# Mutating a minibinder against a Leptospira polyketide cyclase

The target is a polyketide cyclase from Leptospira.

Target sequence: MKKFVVLTLAILSLFNCGNSAQEEKNKKLVLDFYKMALVDHKHREAADLYLSEDYKQHNPTVATGKEAFKEAFDGLFKVMPDASIEIKRALVDGNMVVVHSHLKLDKTSRGFAVVDIFRVEKDKVVEHWDVIQEIPENPKNENTMF

Starting binder sequence: SREERREAVLEEAEEAGAEIGDAFLEEQREEARRQGLPPESSFFLQYPREIKEVFRRMGRRAAEEALDRLEEEER

A model of the two together, with the target as the first chain:
């Protein structure tokens, strides 16, 4: 009886540990994509490596699809070559990854607080949502939006 | 003074940058119209003030670099 209970608990622990390991893999995948595409300005290569072909887009300013992603950031980086993104934190829950970041359009802009949400499936980034908020000049507190 | 003349040139470059920014935003509006899309379909048209300020700063920086190069050449 004790050996059966110990074996059962060991199996459950391996199953639970496997879920956590998959979550860390999902988070790493999204962060690698995010850094290559948006921090390093290698968005076309990153799209080919990490995005599914039908990459579903929920940002109203960008069409669905891998090519639409490439074209959107072609346009942004052409106009704003000094645009920068600083990752503040990332969270994962199952196959969903959330990235909180500071977008600046040039070196001196206050910029935007961005929350990006990604869905991972079969080791590809397959779906994206975001919320973007302008950083105000006169905030009511000193904590920043980060 | 020399410093005042330098700043006047930089301010003129900012204004030229702002004019380029206005032209860029109008080009974005024209493109949206050609595609039959509303202006809010463009990220740039959602933040016109911020975009124009970026162009203003780009103009100033270009002038700063040009003035710095001329000073180096005079040495």
């Amino acid at each position: 009886m004790k050996k059966f209970v110990v074996l059962t608990l060991a199996i459950l622990s391996l199953f639970n540990c496997g879920n956590s390991a998959q979550e860390e893999k999902n988070k790493k995948l999204v962060l690698d994509f995010y850094k290559m595409a948006l921090v390093d300005h290698k968005h076309r290569e990153a799209a080919d490596l990490y995005l599914s072909e039908d990459y579903k887009q929920h940002n109203p300013t960008v069409a669905t699809g891998k090519e639409a992603f490439k074209e959107a950031f072609d346009g942004l980086f052409k106009v704003m070559p000094d645009a920068s993104i600083e990752i503040k934190r990332a969270l994962v829950d199952g196959n969903m990854v959330v990235v909180h970041s500071h977008l600046k359009l040039d070196k001196t802009s206050r910029g935007f607080a961005v929350v990006d949400i990604f869905r991972v499936e079969k080791d590809k980034v397959v779906e994206h949502w975001d919320v973007i908020q302008e950083i105000p000049e006169n905030p009511k507190n000193e904590n920043t939006m980060f | 003074s020399r410093e005042e003349r330098r700043e006047a040139v930089l301010e003129e470059a900012e204004e030229a940058g702002a004019e380029i920014g206005d032209a860029f935003l109008e080009e974005q509006r024209e493109e949206a119209r050609r595609q039959g899309l509303p202006p809010e379909s463009s990220f740039f048209l959602q933040y016109p003030r911020e975009i124009k300020e970026v162009f203003r700063r780009m103009g100033r920086r270009a002038a700063e670099e040009a003035l710095d190069r001329l000073e180096e050449e005079e040495r």

Nothing here has been measured: the structures and all effects on binding are computed predictions.

## The binder's loop and second helix

The first design combines Ser41Asn and Arg61Glu, and predicted binding is about unchanged. Either residue at loop position 41 only grazes target Pro60 and Thr61. On helix 2, Arg61 lies near the target's positive Lys107 and Glu61 near its negative Asp82, so one repulsion may simply replace another. The starting design remains the running best.

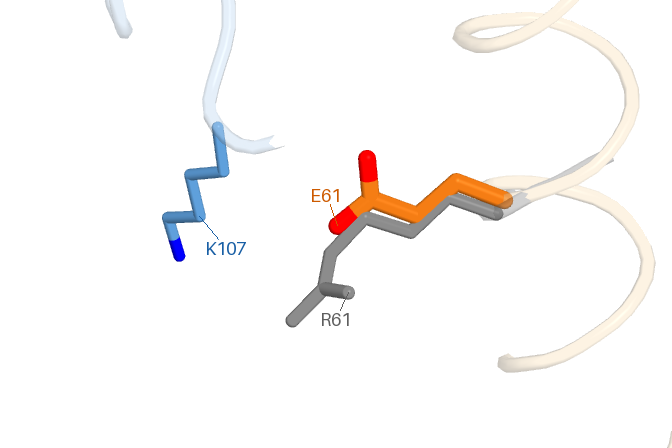
Arg61Glu beside target Lys107, with the old side chain gray, the new one orange and the target blue. The close-ups each come from a single predicted structure, whose polar contacts are dashed; the text goes by what most predictions agree on, which may be fewer bonds.

Gln46Arg with Tyr47Phe is predicted to improve binding. In the loop, Arg46 rests against target Thr61, which glutamine hardly reaches. Phe47 keeps target Phe112 and trades Glu134 for the nonpolar Ile132, while binder Glu50 gains a salt bridge to target Arg110 and contact with Glu134. Either mutation could be responsible, and both enter the running best.

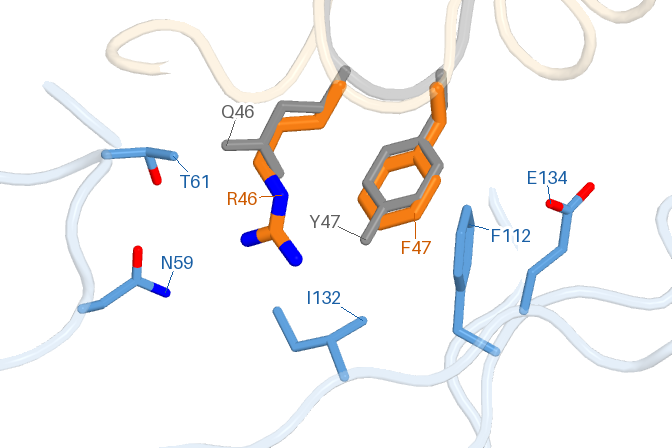
Tyr47Phe and Gln46Arg with target Thr61, Phe112, Ile132 and Glu134.

With Glu50Arg and Met58Ile, the modelled interface deteriorates. Arg50, on helix 2, hydrogen-bonds to the backbone of target Ile135, but puts a positive charge beside Arg110 in place of the salt bridge, a likely cost. Ile58 also loses methionine's faint contact with target Val79 and Pro81.

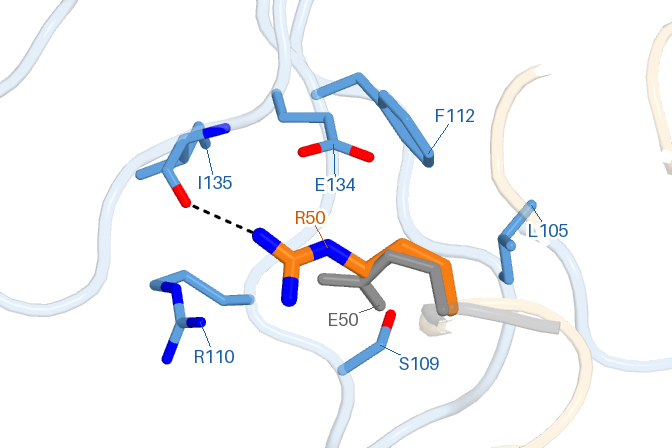
Glu50Arg among target Arg110, Phe112, Glu134 and Ile135.

Arg46Met and Glu50Lys are predicted to impair binding. Met46 preserves the contact with target Thr61, whereas Lys50 confronts target Arg110 with a like charge. Two cationic replacements now suggest repulsion at this spot, though neither is tested alone. The running best stands.

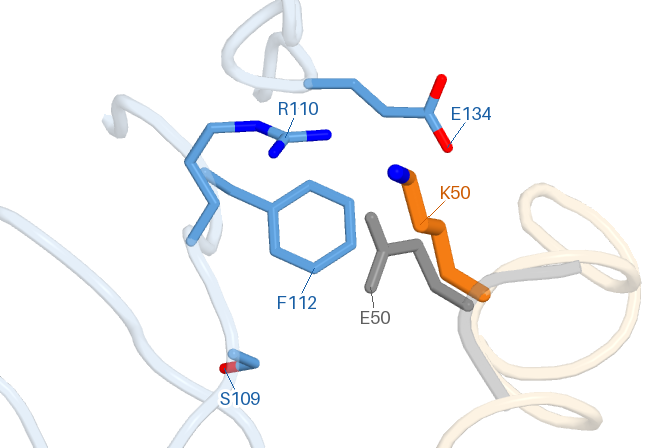
Glu50Lys near target Arg110, Phe112 and Glu134.

## Aromatic residues around target Leu76 and Val79

Pairing Phe43Pro with Phe55Ile greatly impairs predicted binding. From the loop, Phe43 spans target Thr61, Leu76 and Leu105; proline reaches only Thr61. On helix 2, Ile55 gives up target Val79 and merely brushes Met80, and binder Glu50 loses its salt bridge. Removing both rings probably leaves hydrophobic surface poorly covered.

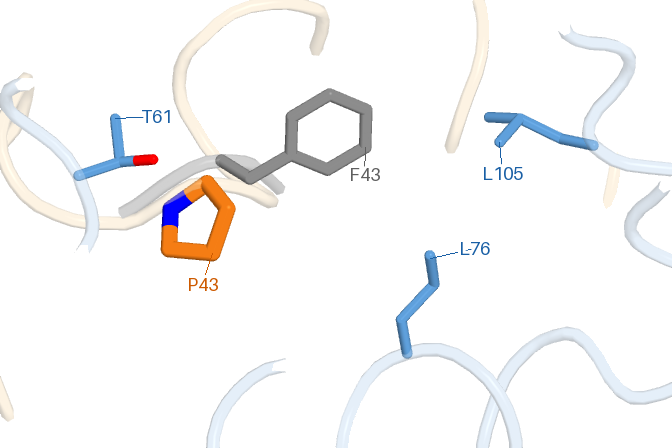
Phe43Pro with target Thr61, Leu76 and Leu105.

The next design carries Phe24Trp, Phe43Tyr and Glu50Gln, and its modelled interface deteriorates sharply. The binder can no longer be placed reliably, so its new contacts are unknown. The mutations alter the helix 1 contact with target Val79, the loop ring against Leu105 and the bridge to Arg110 all at once, and none can be singled out.

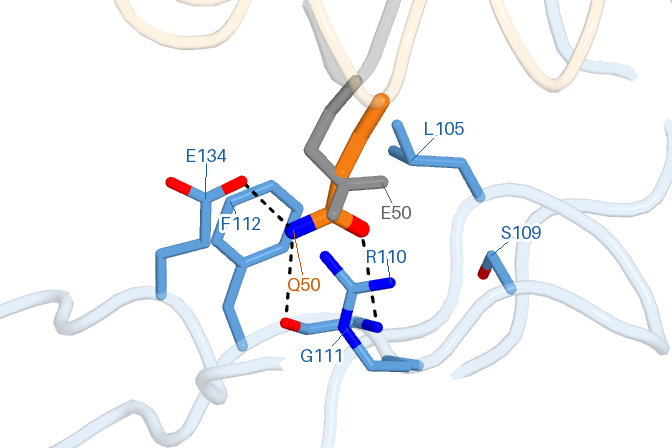
Glu50Gln with target Arg110, Phe112 and Glu134.

Together, Phe44Tyr, Glu50Ala and Arg61Glu are predicted to improve binding. Loop residue 44 leaves target Val79 but stays against Leu76 and adds a hydrogen bond to its backbone, a plausible benefit of the new hydroxyl. Ala50 forfeits the bridge to target Arg110 but removes a negative charge beside Glu134. Glu61 turns what is by now a salt bridge with target Asp82 into a like-charge pairing, and binder Phe43 and Arg46 loosen from target Leu76 and Thr61, respectively. These mixed contacts only partly explain the gain. All three mutations are carried forward.

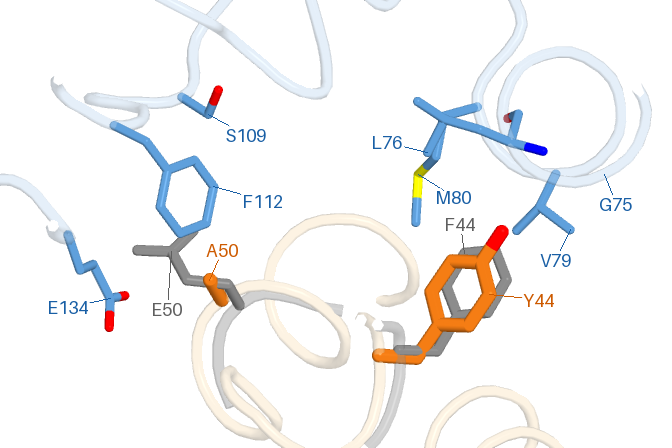
Phe44Tyr and Glu50Ala with target Leu76, Val79, Phe112 and Glu134.

## Helix 2 and the target loop around Asp106

Phe47Arg, Ile51Leu and Arg57Lys are predicted to impair binding severely, and no dependable pose emerges. In the running best, Phe47 covers target Phe112, Ile132 and Glu134, and Ile51 meets Met80. Arg57 forms a salt bridge with target Asp106 and a hydrogen bond with Thr108. Replacing the ring with a charge is the most drastic change, but the two conservative mutations may also contribute.

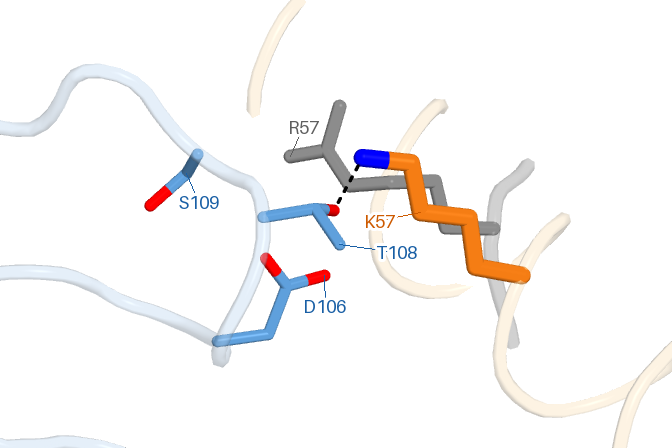
Arg57Lys beside target Asp106, Thr108 and Ser109.

Under Val54Trp and Arg57Tyr, the modelled interface deteriorates greatly. Trp54 keeps valine's contacts with target Met80, Leu105 and Asp106, adding Val79 and a hydrogen bond to Asp106. However, Tyr57 only leans on target Thr108, without arginine's polar bonds. Other binder contacts shift: Phe43 leaves target Leu105, Ile51 leaves Met80, and Tyr44 loses its hydrogen bond. The added bulk seems to displace more useful interactions than it creates.

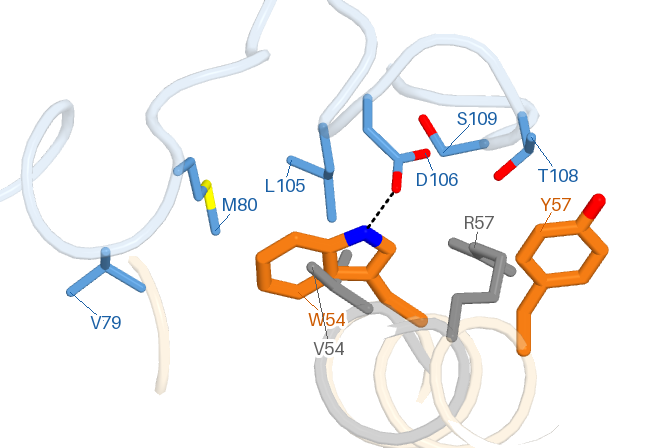
Val54Trp and Arg57Tyr with target Met80, Leu105, Asp106 and Thr108.

A design with Phe43Tyr, Arg57Gln and Met58Phe is expected to bind far more weakly, and its placement is uncertain. Neutral glutamine cannot reproduce the salt bridge to target Asp106, while Met58 has only a marginal contact with Val79 to lose. Tyr43 recurs in a large setback, perhaps because its hydroxyl suits target Leu105 poorly, although it is never isolated.

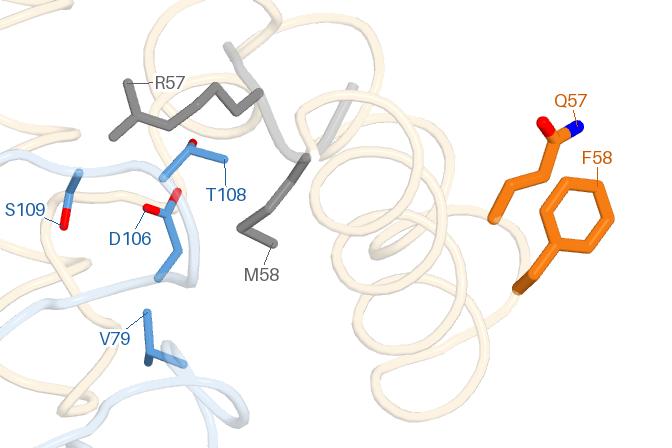
Arg57Gln and Met58Phe, laid onto the earlier design's pose, with target Val79, Asp106 and Thr108.

## The binder's loop from target Thr61 to Phe112

Phe43Leu plus Arg46Trp strongly impairs predicted binding, leaving the complex unresolved. Leucine may fail to span target Thr61 and Leu105 as phenylalanine does. Alternatively, rigid tryptophan may not fit where flexible Arg46 skims target Asn59, Thr61 and Ile132.

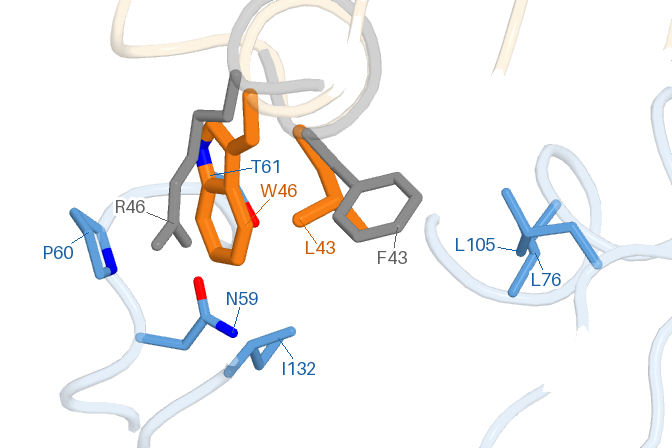
Phe43Leu and Arg46Trp, superimposed on the earlier design's pose, with target Asn59, Thr61, Leu105 and Ile132.

With Phe24Ile, Tyr44Arg and Phe47Ala, the modelled interface deteriorates drastically. The design removes the rings that meet target Val79, Leu76 and Phe112, respectively, and has no trustworthy pose. Lost aromatic packing is a reasonable explanation, though each position's share is unknown.

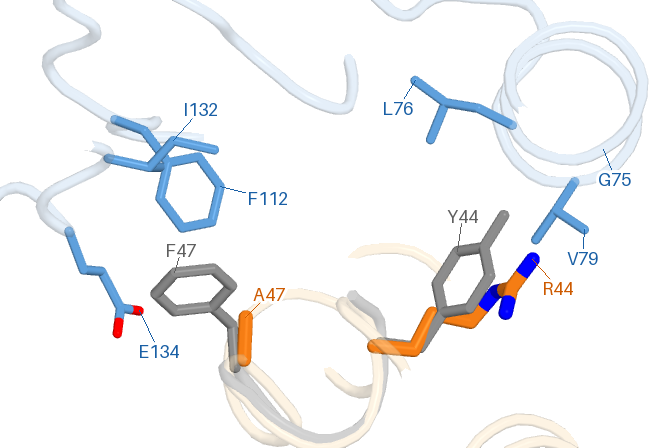
Tyr44Arg and Phe47Ala, laid onto the earlier design's pose, with target Leu76, Val79 and Phe112.

Phe47Ile and Ala50Met are predicted to impair binding heavily, again without a reliable placement. Branched isoleucine is hydrophobic but lacks the flat face that Phe47 offers target Phe112. Methionine may also crowd the spot where Ala50 lightly meets target Phe112 and Glu134.

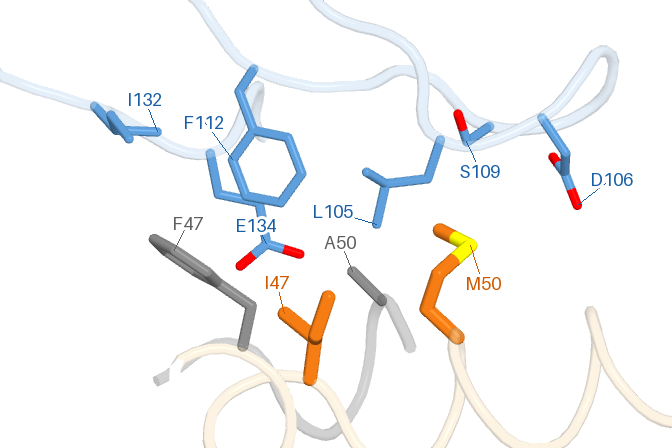
Phe47Ile and Ala50Met near target Phe112, Ile132 and Glu134.

Introducing Tyr44Gln and Arg57Glu makes the modelled interface much worse, and its geometry is unclear. Gln44 removes the ring from target Leu76, and Glu57 would bring a negative charge to Asp106, arginine's salt-bridge partner. Both could plausibly hurt, and the running best is unchanged.

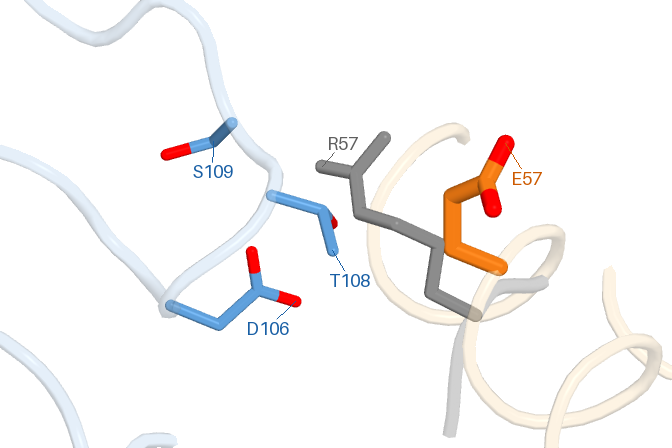
Arg57Glu with target Asp106, Thr108 and Ser109.

## Binder position 47 and the surrounding contacts

Combining Phe47Tyr with Val54Ser is predicted to improve binding. The restored Tyr47 keeps target Phe112 but releases Ile132 and Glu134. Ser54 gives up target Leu105, stays against Met80 and hydrogen-bonds to Asp106. Binder Met58 now settles on target Met80, while Arg57 loses its hydrogen bond to Thr108. A small hydroxyl donor may suit the Asp106 carboxylate, but the two effects cannot be separated. Both mutations join the running best.

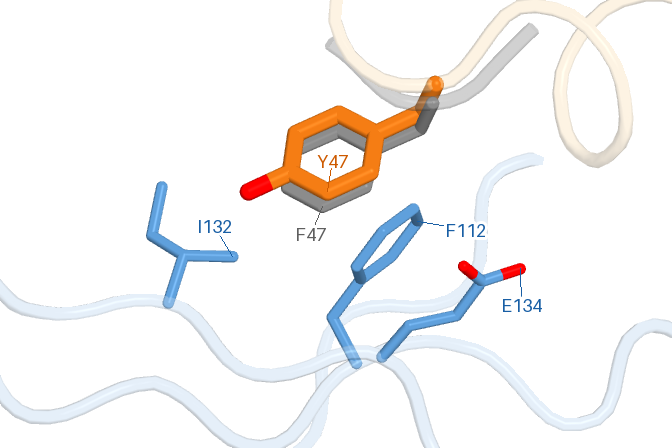
Phe47Tyr beside target Phe112, Ile132 and Glu134.

Phe24Gln, Phe43Thr and Tyr47Met greatly impair predicted binding, and the binder finds no convincing position. The replaced rings lie against target Val79, against Thr61 and Leu105, and against Phe112, respectively. Smaller or more flexible side chains presumably cover these surfaces less well.

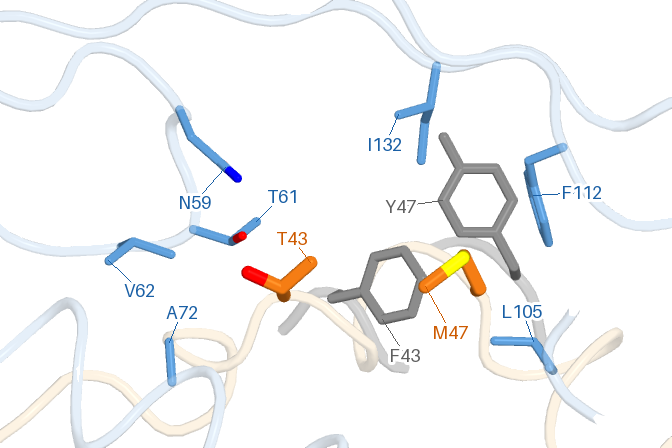
Tyr47Met and Phe43Thr with target Thr61, Leu105 and Phe112.

With Tyr47Glu and Glu61Gln, the modelled interface deteriorates. Glu47 still touches target Phe112 but brings a like charge near Glu134. Gln61 remains against target Lys107, without the salt bridge that Glu61 makes there in the running best. Both electrostatic changes look unfavorable, and neither is kept.

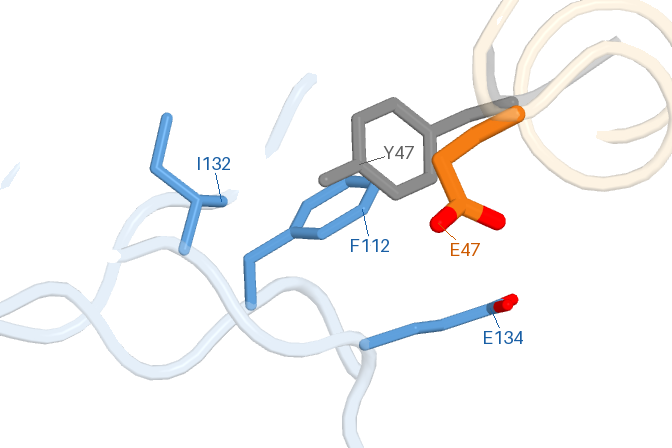
Tyr47Glu with target Phe112, Ile132 and Glu134.

## The whole interface

The best design overall is the one produced by Phe47Tyr and Val54Ser. It differs from the start by Phe44Tyr, Gln46Arg, Glu50Ala, Val54Ser and Arg61Glu, and is predicted to bind far better.

Final binder sequence: SREERREAVLEEAEEAGAEIGDAFLEEQREEARRQGLPPESSFYLRYPRAIKESFRRMGREAAEEALDRLEEEER

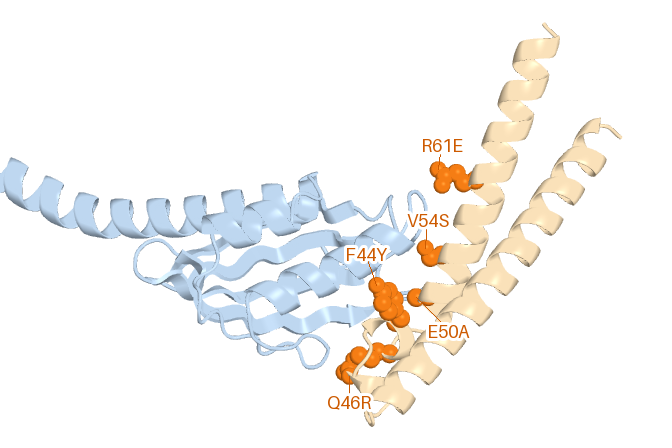
The final complex, with the target pale blue, the binder pale orange and side chains that differ from the start as orange spheres.

The predictions favor an aromatic binder loop: Phe43 against target Thr61 and Leu105, Tyr44 hydrogen-bonded to the backbone of target Leu76, and tyrosine or phenylalanine at 47 against target Phe112. Around it, hydrophobic Phe24, Ile51, Phe55 and Met58 cover the target's Val79 and Met80.

Along helix 2, they favor a small hydrogen-bond donor at 54 and arginine at 57, both facing target Asp106. Binder Glu61 and Glu65 pair with target Lys107, although Glu61 brings no evident gain when first tried. Alanine suffices at 50.

The changes to avoid appear to be loss of the loop's rings, positive charge at 50, charge at 47, great bulk at 54 and replacement of Arg57. Because every design changes several residues, each of these preferences remains an inference.